# Designing a minibinder against an aprataxin zinc finger protein

The target is the aprataxin C2HE/C2H2/C2HC zinc finger domain-containing protein of the ant Cardiocondyla obscurior, and the sequence used may be just one domain of it. The site spans helices, strands and loops, offering tyrosines, histidines and aliphatic side chains among charged ones.

Target sequence: MEKPECKVKEDDKVIVISNKYPKAKFHYLQIKKHHQDLIMHMHNVACDLAKNHVDHDFIMGYHALPSMFRLHLHVVSTDFDSPYLKNKKHWNFFITPFFLHSSDICYQLHYEGNIKKEIQWKYVDYLRKTELKCHKCLMQPKNMPDLKRHLLAHINK

The binder is a helical miniprotein of 90 residues.

Starting design: MSLEELADKVVDLIEEIWKEAGGPPKLPKEFRKELKSRVLGVLKGIDRKSKKSPEERRKFIRVFVLNQFRVFEKARKIALRKLKKFLEEQ

All structures and binding effects described here are inferred by computation, not observed in experiments. Each mutant is made from the working design, the best so far, and compared with it. Mutations always refer to the binder, and target residues are marked as such.

## 1. G45Q

What happens when G45, in helix 2, becomes glutamine?

Prediction: Binding is greatly impaired, and the mutation is dropped. G45 only grazes target Y111, and with glutamine there the binder cannot be placed reliably. Glycine has no side chain, so it may let the helix lie close to the target where glutamine would not fit.

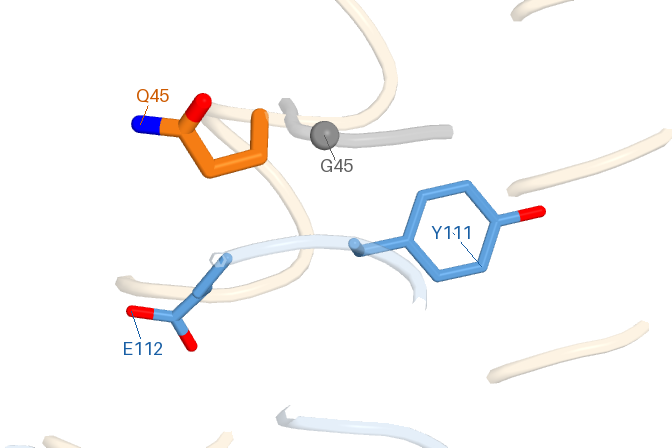
G45Q beside target Y111 and E112, with the old side chain gray, the new one orange and target residues blue. Dashes in these pictures mark polar contacts in a single prediction; the discussion ignores those that don't recur across predictions.

## 2. G41K, K49A, K59I, N67R

How does the binder respond to G41K and K49A in helix 2, with K59I and N67R in helix 3?

Prediction: Predicted affinity is far lower, and nothing is kept. No reliable complex emerges. In the working design, G41 and K59 are peripheral, K49 hydrogen-bonds to the backbone of target H110, and N67 hydrogen-bonds to target H101, S103 and D104. Arginine may be too long to reproduce that compact network, though no mutation is isolated.

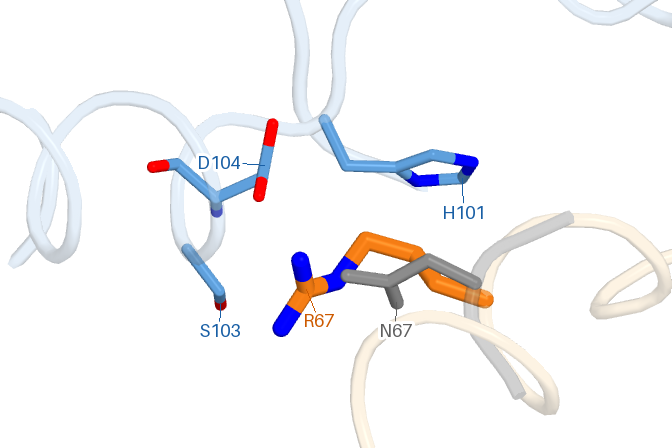
N67R with target H101, S103 and D104.

## 3. E56K, V63D, F72Y

What follows from E56K and V63D in helix 3, plus F72Y in the next loop?

Prediction: Predicted binding is essentially unchanged, so the working design stays. K56 loses the glutamate's hydrogen bond to target Y111. D63 adds one to target Y107, while Y72 bonds to the backbone of target I95 and still lies against target H135 and L138. Gains and losses may cancel, or each may matter little.

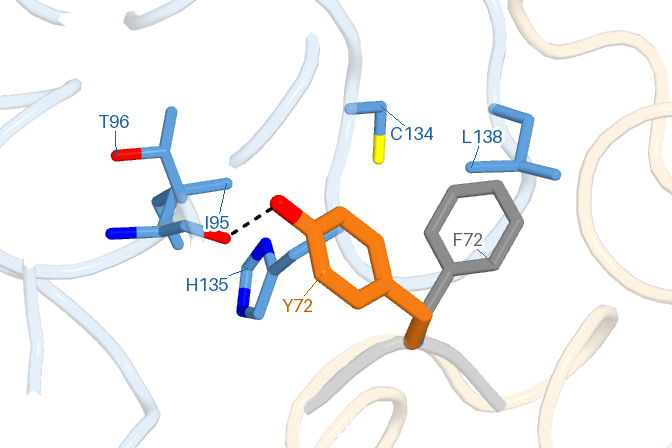
F72Y with target I95, T96, C134, H135 and L138.

## 4. G45S, I46Y, V63K, N67I

Do G45S and I46Y in helix 2, with V63K and N67I in helix 3, help or hurt?

Prediction: The mutant is far inferior by the score and is discarded. Its position on the target is uncertain. I46 and V63 ordinarily rest against target Y111 and Y107, and both become larger. Isoleucine cannot make the side-chain hydrogen bonds of N67, and G45 gains a side chain. Any of these could be responsible.

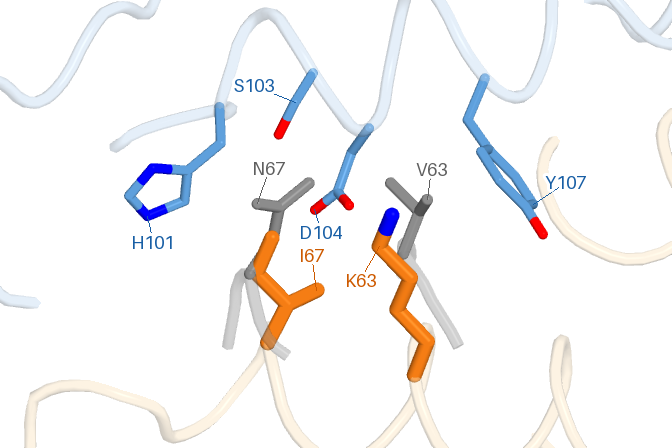
N67I and V63K with target H101, S103, D104 and Y107.

## 5. W18Q

What does W18Q, in helix 1, do?

Prediction: Predicted binding is improved, and W18Q enters the working design. Neither tryptophan nor glutamine makes steady contact with the target, and binder F72 actually loses its packing against target L138. The contacts do not explain the gain, which may arise within the binder's own fold.

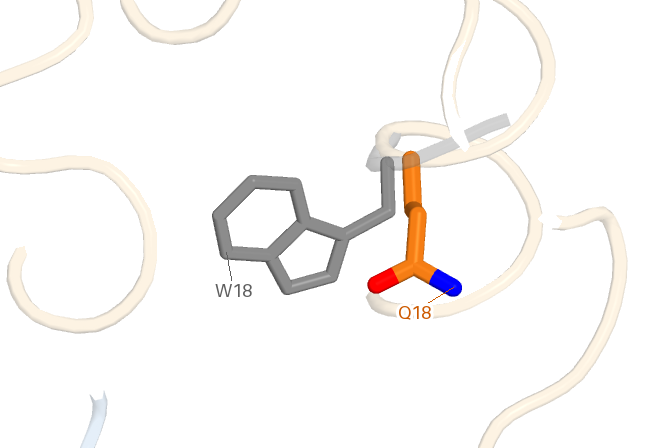
W18Q, with no target residue close enough to be drawn.

## 6. S37H, R38Y, F60Y

How do S37H and R38Y in helix 2 fare alongside F60Y in helix 3?

Prediction: The score is about level, and none is adopted. Position 37 loses a faint contact with target K116. Where R38 only skimmed the surface, Y38 hydrogen-bonds to the backbone of target D104 and leans on target Q108. Y60 meets target Y107 as phenylalanine did, but binder V42 loses that contact. New interactions need not bring a net gain.

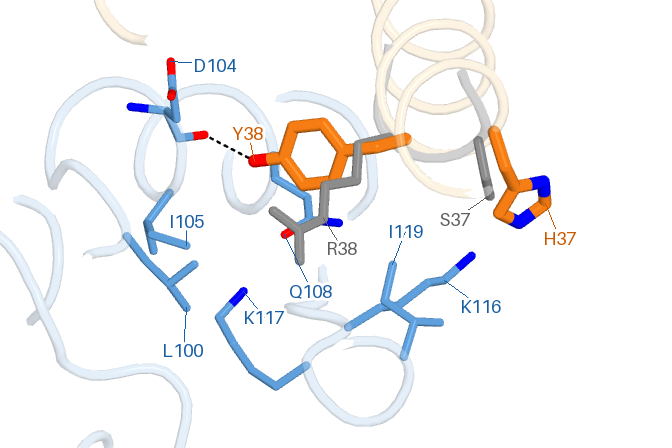
R38Y and S37H with target L100, D104, I105, Q108, K116, K117 and I119.

## 7. G45L, I46S, E56P, F72Q

What comes of G45L and I46S in helix 2, E56P in helix 3 and F72Q in the following loop?

Prediction: This set is predicted to impair binding severely and is rejected. No dependable binding arrangement is found. The mutations remove hydrophobic side chains that covered target Y111 (I46) and target I95 and H135 (F72), along with the E56 carboxylate. Leucine at 45 could also crowd the interface, as suspected for glutamine.

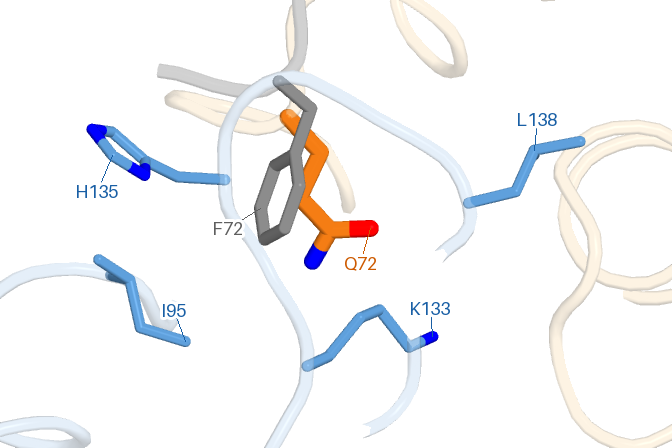
F72Q with target I95, K133, H135 and L138.

## 8. A21W, E30L, V42F, V63N

What is the effect of A21W in helix 1, E30L and V42F in helix 2, and V63N in helix 3?

Prediction: Predicted binding is sharply reduced, so the working design stands. W21 reaches target K133, but L30 gives up the glutamate's contacts with target Y123. V42 nestled among target Y107, Q108 and Y111, whereas F42 meets target Q108 and E112. N63 leaves target Y107, and binder N67 loses target H101. Perhaps the bulky phenylalanine shifts the helices, although it is not tested alone.

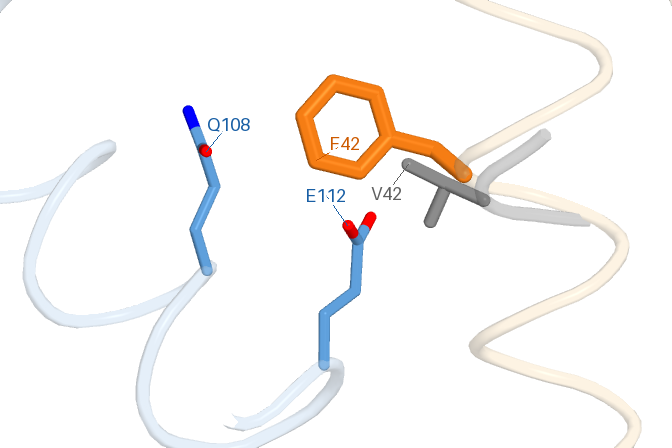
V42F with target Q108 and E112, the old binder laid onto the new pose.

## 9. D47Q

Does D47Q, in helix 2, make a difference?

Prediction: Predicted affinity stays about the same, and the mutation is set aside. Neither side chain steadily touches the target, so removing this negative charge seems to matter little.

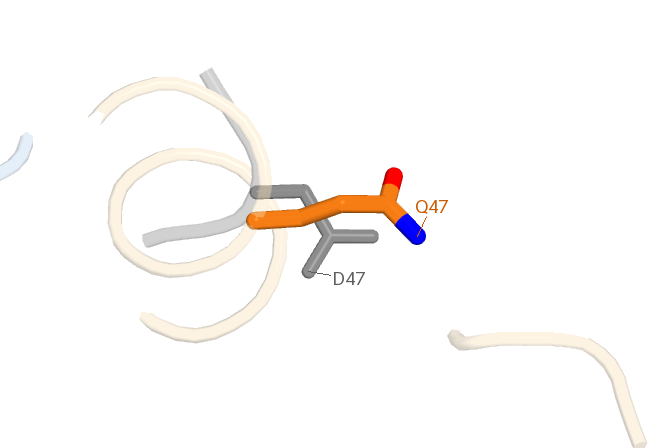
D47Q, with no target residue near enough to be drawn.

## 10. G41N, K49S, R70S, V71S

What if helix 2 takes G41N and K49S, and the loop after helix 3 takes R70S and V71S?

Prediction: Predicted affinity is much lower, and all are dropped. N41 gains packing against target E112, while S49 keeps target Y111 but loses the hydrogen bond to target H110. R70 had a salt bridge to target D57, bonded to the backbone of target F58 and lay against target I59 and H101. V71 sat among target I59, I95 and H135. The loop serines merely brush this surface, probably being too short to fill it.

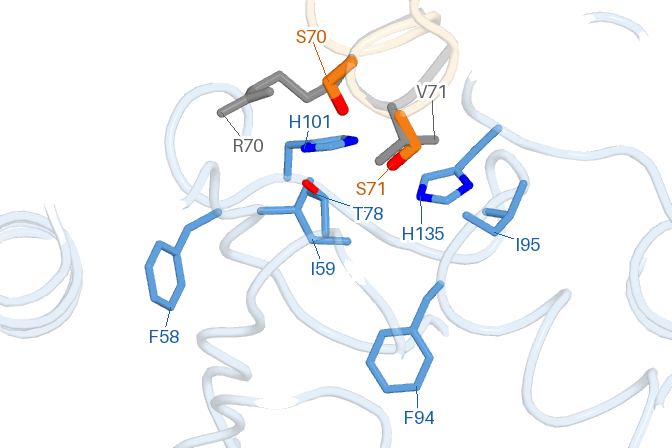
V71S and R70S with target F58, I59, T78, F94, I95, H101 and H135.

## 11. E56P

What does E56P, in helix 3, do alone?

Prediction: Predicted binding is unchanged, and E56 stays. Proline loses the hydrogen bond to target Y111, while binder R38 gains one to the backbone of target E118. The E56 bond appears dispensable, which points to the other mutations in mutant 7.

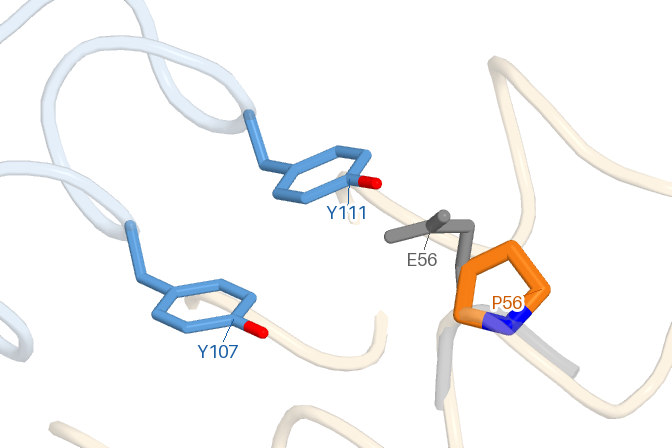
E56P with target Y107 and Y111.

## 12. K9R, G23W, R58K

How do K9R in helix 1, G23W in the following loop and R58K in helix 3 perform together?

Prediction: The mutant is superior by the score and becomes the working design. Positions 9 and 58 have no steady target contact before or after. G23 had none either, but W23 spreads its broad ring over target T130, E131, K133 and L138. This added surface is the likeliest explanation, though it is not isolated.

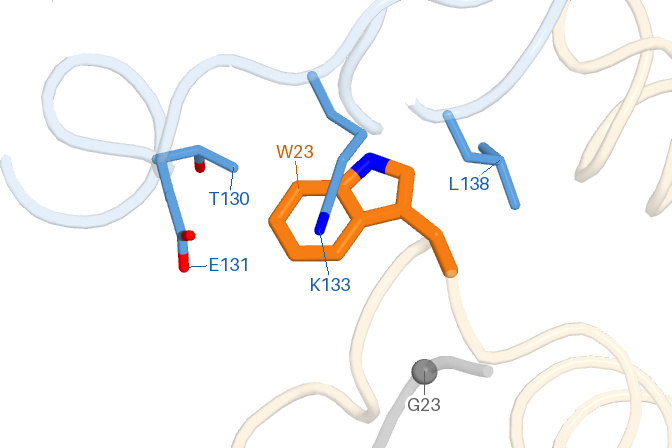
G23W with target T130, E131, K133 and L138.

## 13. E56P

How does E56P, in helix 3, behave in the updated working design?

Prediction: Again predicted affinity hardly moves, and proline is not adopted. The hydrogen bond to target Y111 gives way to a glancing contact. Proline is often tolerated near the start of a helix, which may apply here.

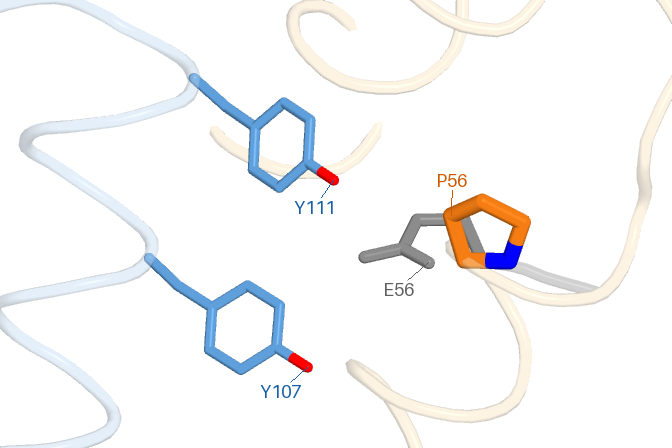
E56P beside target Y107 and Y111.

## 14. W23R, L27Y, R48W, E56T

What results from the loop mutations W23R and L27Y, with R48W in helix 2 and E56T in helix 3?

Prediction: Predicted binding is reduced, and the mutant is discarded. R23 hydrogen-bonds to the backbones of target C134 and C137, but of the tryptophan's packing partners it keeps only target L138. Y27 loses the leucine's contact with target P97. W48 loses a faint touch on target Y111, and T56 rests against that residue without a hydrogen bond. The new polar contacts may not repay the lost packing.

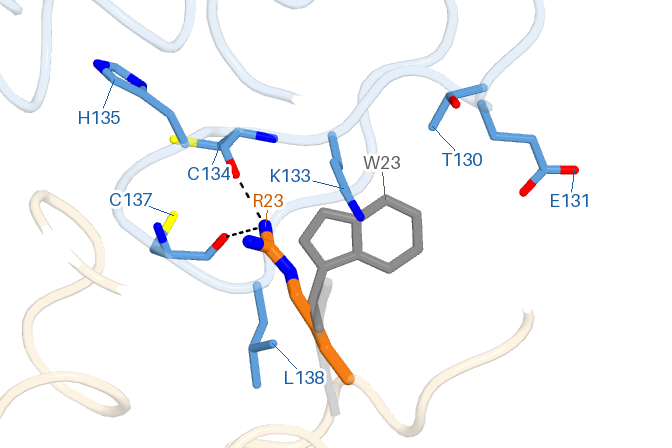
W23R with target T130, E131, K133, C134, H135, C137 and L138.

## 15. W23G, N67F, V71Y

What about the loop mutations W23G and V71Y, combined with N67F in helix 3?

Prediction: Predicted affinity falls steeply, and nothing carries forward. The complex cannot be modelled with confidence. Earlier designs bound in the models with G23, so suspicion falls mainly on the new rings. Phenylalanine cannot hydrogen-bond to target S103 and D104 as N67 does, and tyrosine may overfill the space among target I59, I95 and H135.

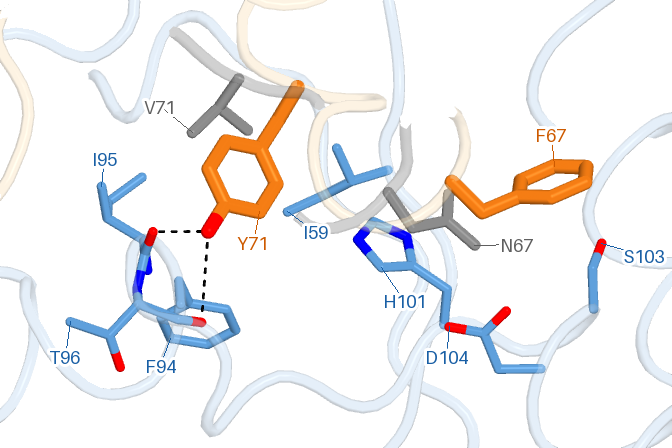
V71Y and N67F with target I59, F94, I95, T96, H101, S103 and D104.

## 16. E30N, E56Y, E73Q

What happens with E30N, E56Y and E73Q, in helices 2, 3 and 4 respectively?

Prediction: The score shows no clear change, so the glutamates remain. N30 leaves target Y123, and Y56 only grazes target Y111. Q73 loses the salt bridge to target K136 but keeps its packing there and its backbone hydrogen bond to target H135. These charges seem inessential, although new contacts elsewhere, including a salt bridge from binder R70 to target D57, may compensate.

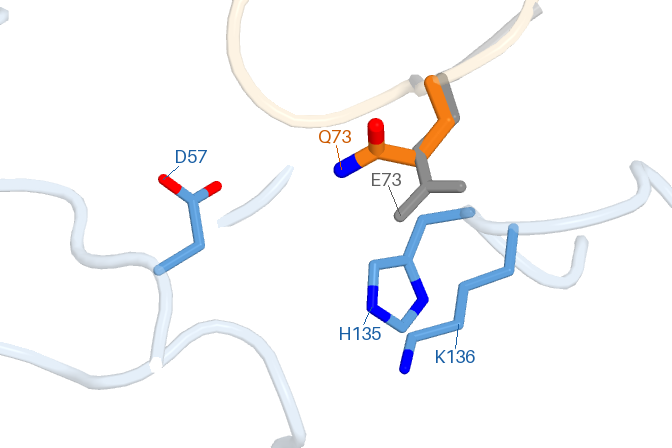
E73Q with target D57, H135 and K136.

## 17. D8E, E34A, D47Q, S50A

Where do D8E in helix 1, E34A and D47Q in helix 2, and S50A in the next loop lead?

Prediction: This combination is predicted to improve binding and is kept. Positions 8 and 47 stay clear of the target, and A50 gains a light touch on target Y111. E34 skimmed target E118 and I119, whereas A34 settles against the isoleucine. Removing a negative charge near a target glutamate may help, but no single mutation can be credited.

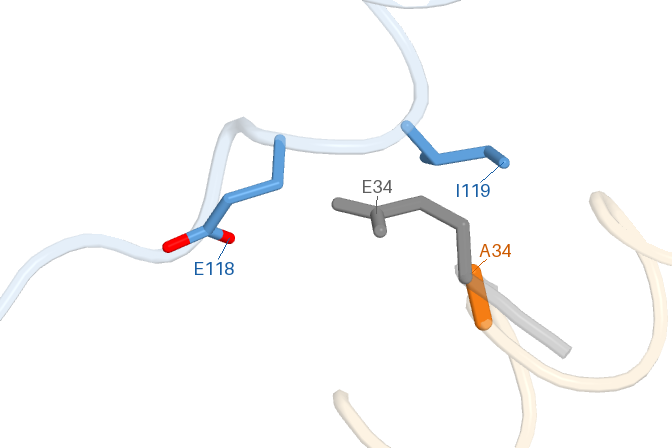
E34A with target E118 and I119.

## The final design

Mutant 17 is the best overall, far superior to the start by the score, with a confidently modelled interface. It carries D8E, K9R, W18Q, G23W, E34A, D47Q, S50A and R58K.

Final design: MSLEELAERVVDLIEEIQKEAGWPPKLPKEFRKALKSRVLGVLKGIQRKAKKSPEERKKFIRVFVLNQFRVFEKARKIALRKLKKFLEEQ

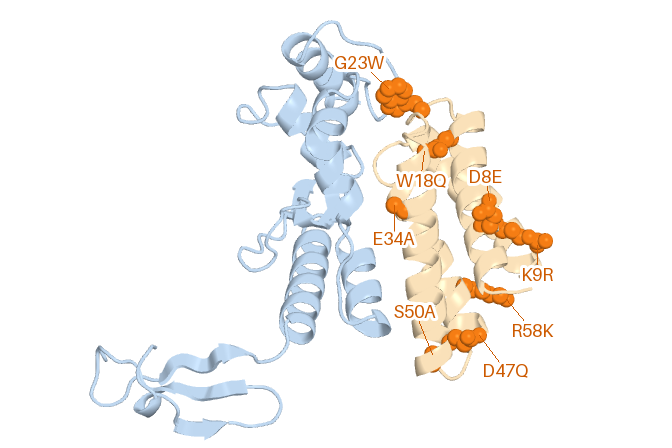
The final complex, with the target pale blue, the binder pale orange and side chains that differ from the start as orange spheres.

## What this target wants

The predictions favor hydrophobic cover for target Y107 and Y111, supplied by binder V42, I46, F60 and V63, with glycine kept at 45. They favor a compact hydrogen-bonding side chain, N67, at target H101, S103 and D104. Beyond it, long R70, small hydrophobic V71 and aromatic F72 cover target I59, H101, I95 and H135, while K49 and the backbone of E73 bond to target H110 and H135 respectively.

Toward the edges, the favored design has a broad aromatic, W23, at target K133 and L138, and a small nonpolar residue, A34, at target I119. Binder L27 covers target P97, and P28 and F31 pack around target Y123. The charges at 56 and 73 appear optional.

The clearest thing to avoid is glutamine, and probably other side chains, at 45. Replacing N67, enlarging V42, shortening R70 and changing I46 or V71 also accompany large predicted losses, though only in combinations, so each is a caution rather than a firm rule.